Engineer: The target is a DUF982 domain-containing protein from Hyphomicrobiales: MNHGRFDEPVTILVGMGFPARIENAMEAYALLQDWPALQRSGAHTLALNACKAGVAGDVDPETVRATLIAFARRNDILVENTGPLPHGTDAGAGSGRSSFP

The starting binder is a nanobody: EVQLVESGGGLVQPGGSLTLSCAASGSVSNILIMAWYRQAPGKKRELVAGIKDDGTTQYMDSVKGRFTISRDNAKNSVYLQMNSLRAEDTAVYYCTAIILDLAEGRKRLYWGQGTLVTVSS

Folding the sequences together gives this model.
């Protein structure tokens, strides 16, 4: 079992509005530490503290994930996946990818 | 519902070029971002290039100057011109789109099925 890893990743828009995939409390903490100062708010503070606690092992990863989602939704940067991610080994019909690793 | 259809993958020698294409179809409105991701065996999926509806682009550092992303909003399509290909560019490339669902006010990420690019002698 991976400590700090979320059951499901969280996708949020960062920087100039491009998506980032966040898979654990450490990645969430790093992202929130780099958050632009002019965009920091009470919601940012709450999320940062939850991520810090999750990294320290004081809060379970799913609680950190929920807090990150709430932050992302409040800031209108949450991106929701529509289904399972595609496989890289057999994405097409039939055996046309026989040389594919 | 939305479907993304990729094309253009294949086998190419180092230094060669390929153009990847992807078209979005279905209940498509308000496509905020189209992008290409790739995943090589044993590696994490990574953003290669993205383009917003206003034309703003982003590239991963290792492809800057070699890859060009472009977008045709009228056709809901995105293109990735890949030049000076290297062995490290070998991966399955996935088209993606982030679409604003106006009914729920939510941004949704859609994935294509992937197209294989192999750069080998």
């Amino acid at each position: 079992m991976n400590h700090g890893r979320f059951d499901e990743p969280v996708t949020i828009l960062v920087g100039m509005g491009f998506p980032a995939r966040i898979e654990n409390a450490m990645e969430a903490y790093a992202l929130l530490q780099d958050w632009p100062a002019l965009q920091r708010s009470g919601a940012h503070t709450l999320a940062l503290n939850a991520c810090k606690a999750g990294v320290a092992g004081d809060v379970d990863p799913e609680t950190v994930r929920a807090t990150l989602i709430a932050f992302a939704r409040r800031n209108d940067i949450l991106v929701e996946n529509t289904g399972p991610l595609p496989h890289g080994t057999d994405a097409g019909a039939g055996s046309g990818r026989s040389s594919f690793p | 519902e939305v479907q993304l259809v990729e094309s253009g993958g294949g086998l190419v020698q180092p230094g060669g070029s390929l153009t990847l294409s992807c078209a979005a179809s279905g209940s498509v409105s308000n496509i905020l971002i189209m992008a290409w991701y790739r995943q090589a065996p044993g590696k994490k999926r990574e953003l290669v290039a993205g383009i917003k509806d206003d034309g703003t682009t982003q590239y991963m550092d290792s492809v800057k100057g070699r890859f060009t992303i472009s977008r045709d909003n009228a056709k809901n399509s995105v293109y990735l011109q890949m030049n000076s290909l290297r062995a490290e560019d070998t991966a399955v490339y996935y088209c993606t789109a982030i679409i604003l669902d106006l009914a729920e006010g939510r941004k949704r990420l859609y994935w294509g099925q992937g197209t294989l690019v192999t750069v080998s002698s």

Where do they meet?

Analyst: The binder's CDR3 runs along the target loop from Asp76 to Thr82, its CDR2 surrounds target Phe18, and its framework meets target Leu85 and Pro86. Numbering is sequential along each chain, not by an antibody scheme. All structures and outcomes here are computed predictions, with no experimental measurement behind them.

Engineer: Call the best design so far the parent. Take I33V+K107N. Binder Ile33 touches target Phe18, while binder Lys107 lies against target Leu13 and Val79 and forms a salt bridge with Asp76.

Analyst: That design comes out far behind in the prediction, with no reliable placement on the target. Short, neutral asparagine cannot keep the salt bridge, a plausible cause, though either swap could be responsible.

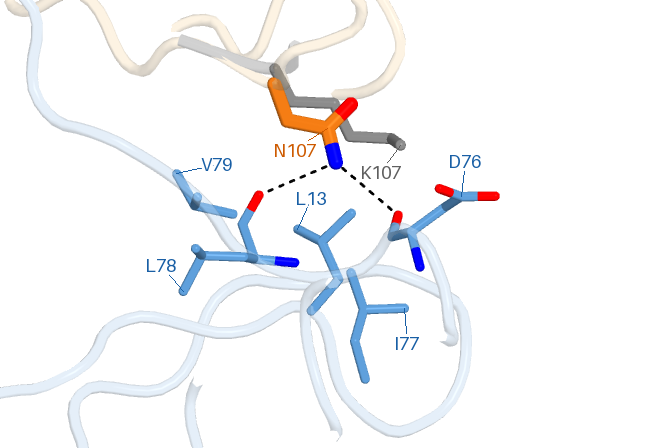
K107N near target Leu13, Asp76 and Val79, with the old side chain gray, the new one orange and target residues blue. These views use one predicted model apiece and draw its polar contacts as dashes; the text follows the consensus of the predictions, so the two can differ.

Engineer: What about R106H+K107W? Binder Arg106 pairs with target Glu80, close to the like-charged Arg73, and binder Lys107 pairs with target Asp76.

Analyst: Predicted affinity decreases sharply, and the binding position becomes uncertain. Giving up positive charges that face two acidic residues probably costs more than the rings can return.

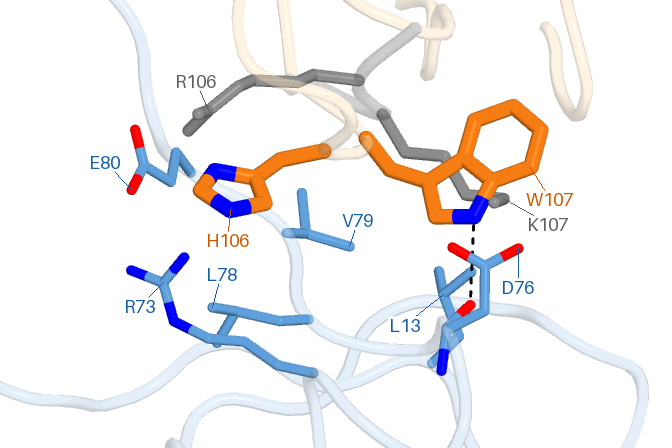
R106H+K107W beside target Arg73, Asp76 and Glu80.

Engineer: And R106L+Y110L? Binder Arg106 has that bridge to target Glu80, and binder Tyr110 rests on target Thr82.

Analyst: This is expected to be a weaker binder. No dependable pose emerges, so the cost could lie in losing the charge, the ring or both.

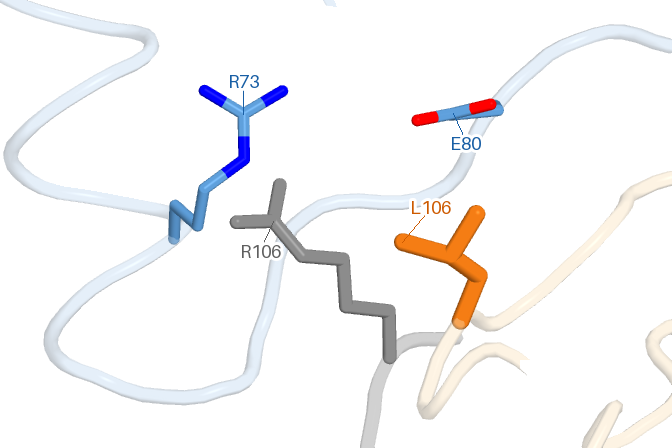
R106L with target Arg73 and Glu80.

Engineer: How does K107R+R108H fare? Binder Lys107 reaches past target Leu13 and Val79 to Asp76, and binder Arg108 touches target Thr82.

Analyst: It comes out ahead in the prediction and becomes the parent. The pose shifts. Binder Arg107 keeps lysine's contacts, adds packing against target Asp76, and hydrogen-bonds to the backbone of target Leu78. Binder His108 touches target Glu80 as well as Thr82. Arginine's broad guanidinium group may suit a spot offering both an acid and backbone oxygens, but either swap could contribute.

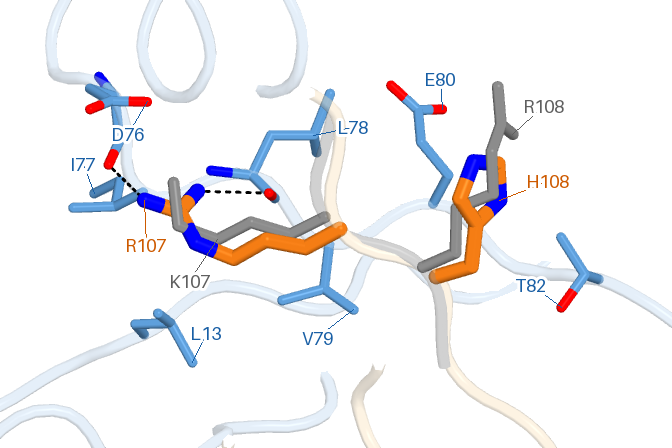
K107R+R108H among target Asp76, Leu78, Glu80 and Thr82.

Engineer: From that parent, consider I98G+R107A. Binder Ile98 sits against target Pro19 and Val79, and binder Arg107 holds target Asp76 and Leu78.

Analyst: The pair is predicted to be very damaging, and the complex has no trustworthy arrangement. Trimming both side chains probably removes hydrophobic packing and a polar anchor together.

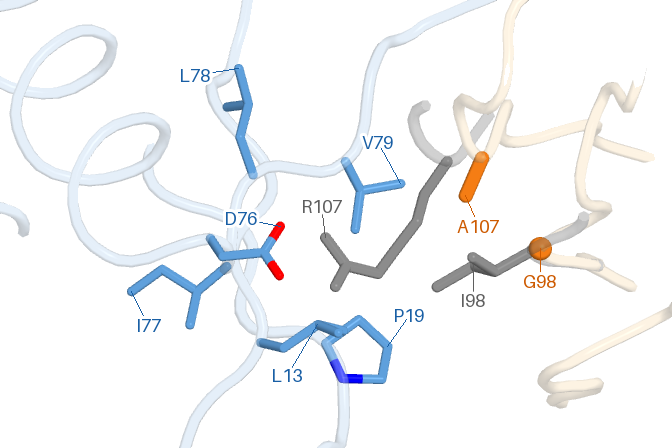
I98G+R107A laid onto the parent's pose, near target Pro19, Asp76 and Val79.

Engineer: In CDR2, binder Thr56 and Gln58 both touch target Phe18. What does T56W+Q58F do?

Analyst: It is expected to be a much weaker binder, and cannot be placed with confidence. Aromatic rings can stack, but two bulky replacements may crowd this patch.

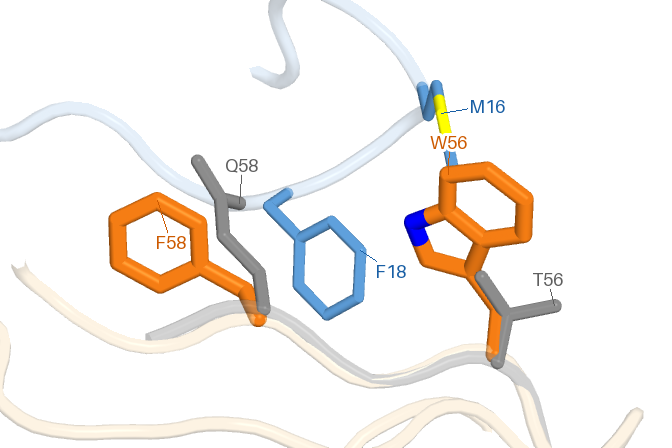
T56W+Q58F overlaid on the parent's pose, with target Met16 and Phe18.

Engineer: And G50D+R107K? Binder Gly50 only grazes target Phe18, while binder Arg107 bonds to target Asp76 and Leu78.

Analyst: Predicted affinity decreases greatly. In a shifted pose, binder Asp50 presses against target Phe18, binder Lys107 lacks the bond to target Leu78, and the parent's salt bridge from binder Lys44 to target Glu27 disappears. An acid against a hydrophobic ring may compound the loss of arginine.

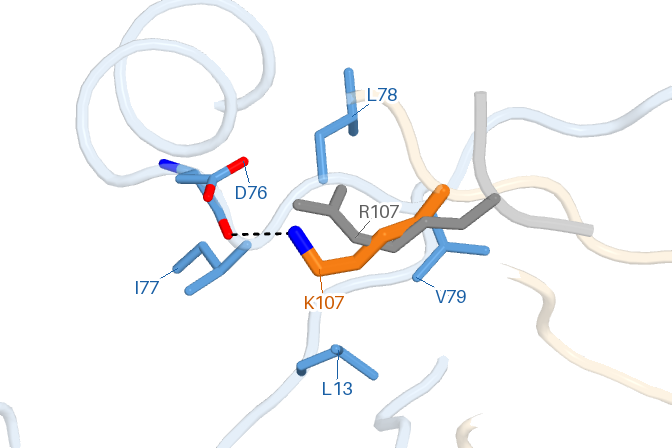
R107K beside target Leu13, Asp76 and Leu78.

Engineer: Consider K52E+T57F. Binder Lys52 hydrogen-bonds to the backbone of target Met16 and leans on target Phe18, which binder Thr57 just brushes.

Analyst: That is predicted to be very harmful, leaving the pose unresolved. Glutamate cannot donate lysine's hydrogen bond, which may matter, though the added ring could also interfere.

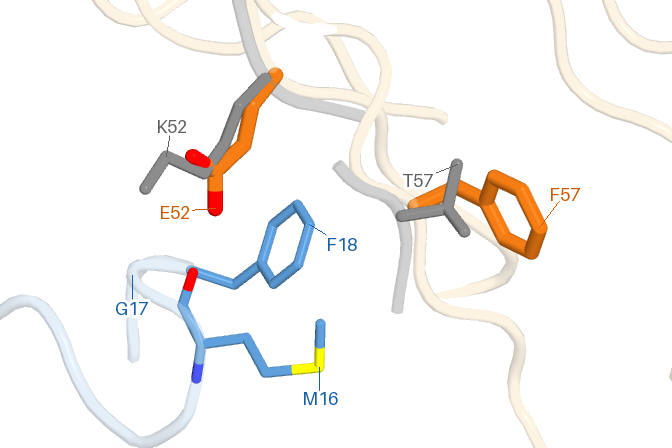
K52E+T57F by target Met16, Gly17 and Phe18.

Engineer: What of L109F+Y110F? Binder Leu109 touches target Thr11, and its backbone bonds to target Glu80 and Thr82. Binder Tyr110 contacts that same Thr82.

Analyst: The design falls far behind in the prediction. The pose moves, with binder Phe109 meeting target Pro19 and Val79 and keeping the Glu80 bond but losing the one to Thr82. Binder Phe110 has no lasting contact. The larger residue at 109 may push CDR3 out of alignment.

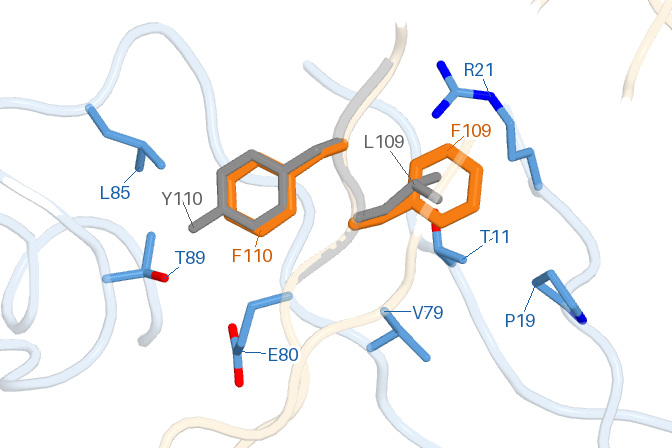
L109F+Y110F, with the old binder laid onto the new pose, near target Thr11, Pro19, Val79 and Glu80.

Engineer: How about Q58H+H108Y? Binder Gln58 contacts target Phe18, and binder His108 contacts target Glu80 and Thr82.

Analyst: Predicted affinity increases, making this the parent. Both new residues keep the same partners, and binder Leu47 now meets target Pro19. Tyrosine may cover the loop more fully, or histidine may fit the target's ring better, but the contacts don't separate their effects.

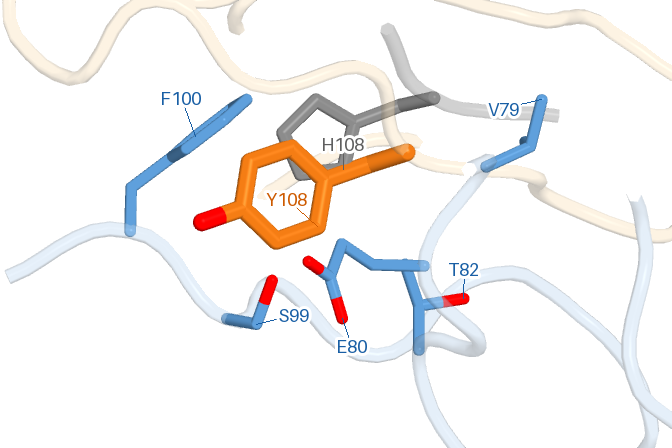
H108Y against target Val79, Glu80 and Thr82.

Engineer: Then T56I+E104A? Binder Thr56 touches target Phe18, while binder Glu104 has no consistent partner.

Analyst: The swaps are predicted to be harmless but bring no gain, so the parent stays. Binder Ile56 still touches the ring and Ala104 remains free, suggesting that neither the hydroxyl nor the acid is needed.

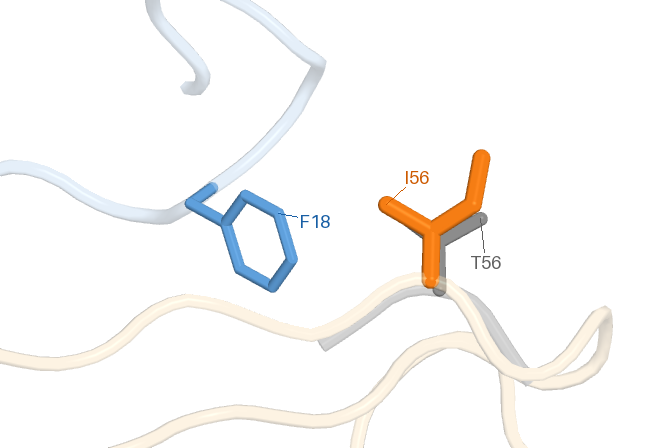
T56I next to target Phe18.

Engineer: And S27T+L109D? Binder Ser27 makes no stable contact, and binder Leu109 lies against target Thr11 while pairing with the loop through its backbone.

Analyst: A far weaker binder is expected, with no credible pose. The likelier cause is aspartate, which puts a charge where leucine provides nonpolar packing.

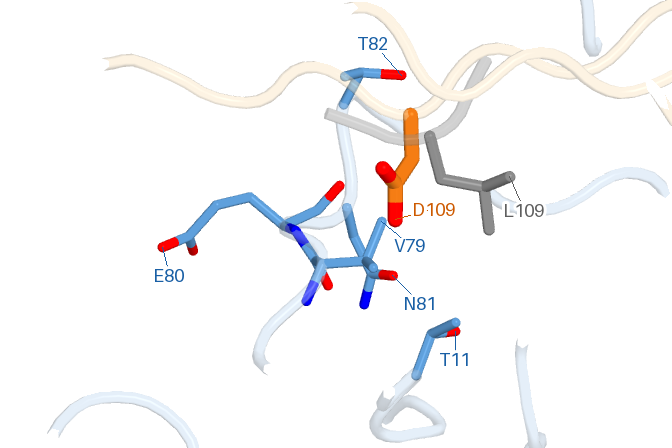
L109D placed on the parent's pose, near target Thr11, Glu80 and Thr82.

Engineer: What happens with T56I+R106V? Binder Thr56 meets target Phe18, and binder Arg106 bridges to target Glu80 near Arg73.

Analyst: Predicted affinity is about unchanged, and the parent is kept. Both positions still touch their partners, although the salt bridge goes, as does binder Arg45's bond to the backbone of target Pro86. Relief from repulsion by target Arg73 may offset those losses.

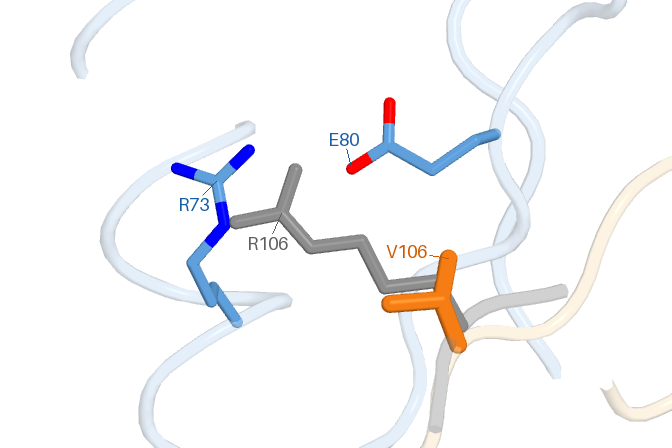
R106V near target Arg73 and Glu80.

Engineer: Take R106L+Y108K. Binder Arg106 pairs with target Glu80, and binder Tyr108 covers target Glu80 and Thr82.

Analyst: It comes out behind in the prediction. Binder Leu106 still touches target Glu80, but binder Lys108 reaches only target Thr82, and binder Arg45 again loses its bond to target Pro86. Since valine at 106 appears tolerated, losing the tyrosine is the likelier cost, though leucine isn't cleared.

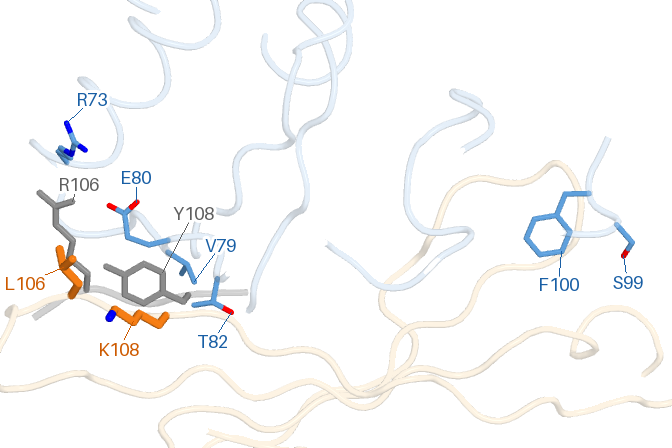
R106L+Y108K with target Arg73, Glu80 and Thr82.

Engineer: And T57S+Y110H? Binder Thr57 skims target Phe18, and binder Tyr110 lies on target Thr82.

Analyst: This is predicted to be tolerated, roughly level with the parent, which stays. Both contacts persist, and binder Lys52 adds one with target Gly17. Another polar ring seems sufficient at 110.

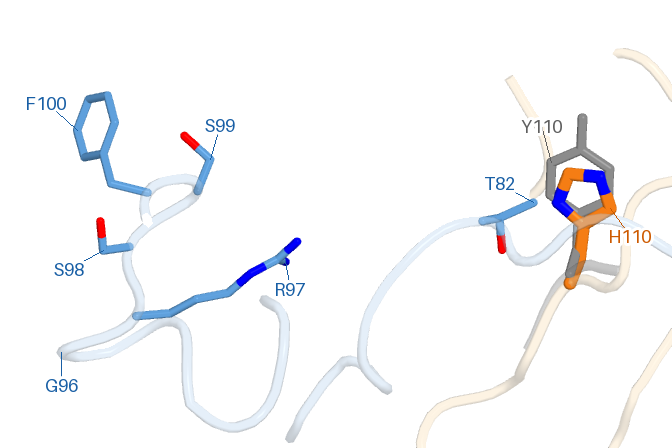
Y110H near target Thr82 and the stretch from Gly96 to Phe100.

Engineer: What about R106K+R107K? Binder Arg106 pairs with target Glu80, and binder Arg107 bonds to target Asp76 and Leu78.

Analyst: Predicted affinity decreases steeply despite the conserved charges. Binder Lys106 touches target Glu80 without a salt bridge, and binder Lys107 misses target Leu78. Binder Ile33 gains contact with target Phe18, while binder Leu47 leaves target Pro19. Charge alone apparently cannot replace arginine's reach and hydrogen bonding.

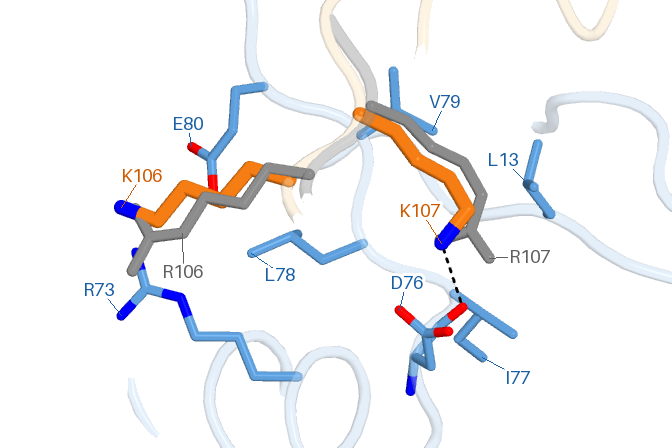
R106K+R107K facing target Asp76, Leu78 and Glu80.

Engineer: Consider R107K+L109A. Binder Arg107 holds target Asp76 and Leu78, and binder Leu109's side chain meets target Thr11.

Analyst: That is predicted to be highly damaging. Alanine keeps the backbone bonds but loses target Thr11, and lysine loses target Leu78. Binder Ile33 replaces Leu47 against target Pro19, and binder Arg45's bond to target Pro86 breaks. Backbone pairing seems to need side-chain support.

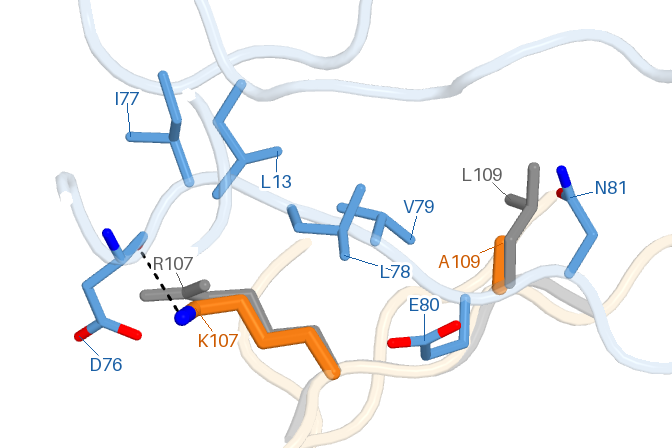
R107K+L109A along target Leu13 and Asp76 through Asn81.

Engineer: How does L102I+R107K do? Binder Leu102 has no regular contact, and binder Arg107 has its bonds to target Asp76 and Leu78.

Analyst: It is expected to be a weaker binder. Again the bond to target Leu78 disappears, binder Leu47 leaves target Pro19, and binder Ile33 meets target Phe18. With binder Ile102 also making no regular contact, this is the clearest suggestion that arginine itself matters at 107.

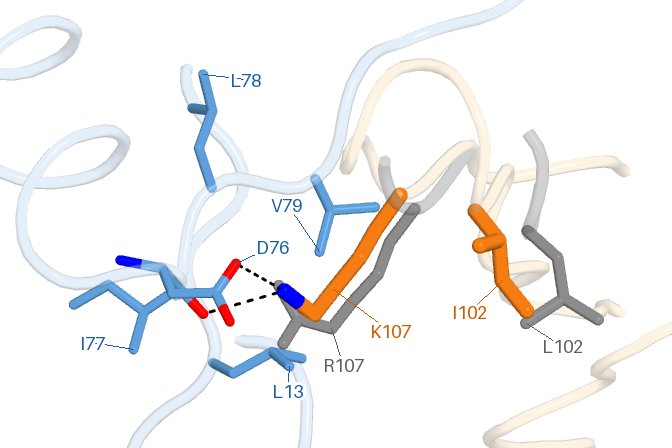
L102I+R107K, with target Leu13, Asp76 and Leu78.

Engineer: And D54G+L109E? Binder Asp54 has no settled partner, and binder Leu109 rests on target Thr11.

Analyst: The design comes out far behind in the prediction. Binder Gly54 stays free. Binder Glu109 keeps the backbone bonds and gains a salt bridge with target Arg21, but loses target Thr11. The new ion pair probably cannot repay the lost packing and the cost of drawing a charge out of water.

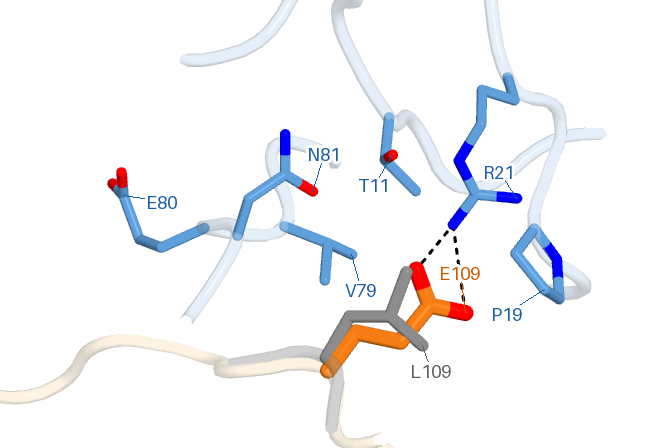
L109E near target Thr11, Arg21 and Glu80.

Engineer: Which design is best overall?

Analyst: The parent carrying Q58H+K107R+R108Y relative to the start. It is expected to be a much stronger binder than the starting nanobody, with moderate confidence in its modelled interface. Its sequence is: EVQLVESGGGLVQPGGSLTLSCAASGSVSNILIMAWYRQAPGKKRELVAGIKDDGTTHYMDSVKGRFTISRDNAKNSVYLQMNSLRAEDTAVYYCTAIILDLAEGRRYLYWGQGTLVTVSS

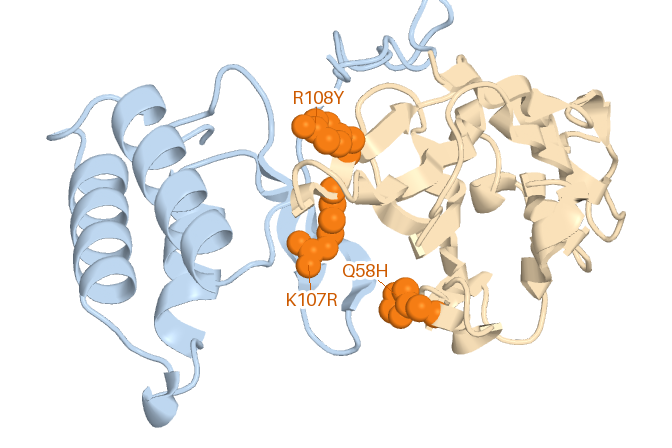
The whole final complex, with the target pale blue, the binder pale orange and side chains that differ from the start as orange spheres.

Engineer: So what does this target want from a binder?

Analyst: The predictions favor a CDR3 whose backbone pairs with target Glu80 and Thr82, with arginine at binder 107 reaching target Asp76 and Leu78. They favor tyrosine at binder 108, leucine at 109 and a polar ring at 110, and probably the hydrophobic Ile98. Around target Phe18, they favor keeping binder Lys52, with threonine or isoleucine at 56 and histidine at 58. Binder 106 can take valine, so its salt bridge looks dispensable.

They disfavor replacing binder Arg107, even with lysine, and putting an acid, alanine or phenylalanine at 109. Acids or paired bulky rings beside target Phe18 also fare poorly. Because the swaps come in pairs, each single-position preference remains an inference.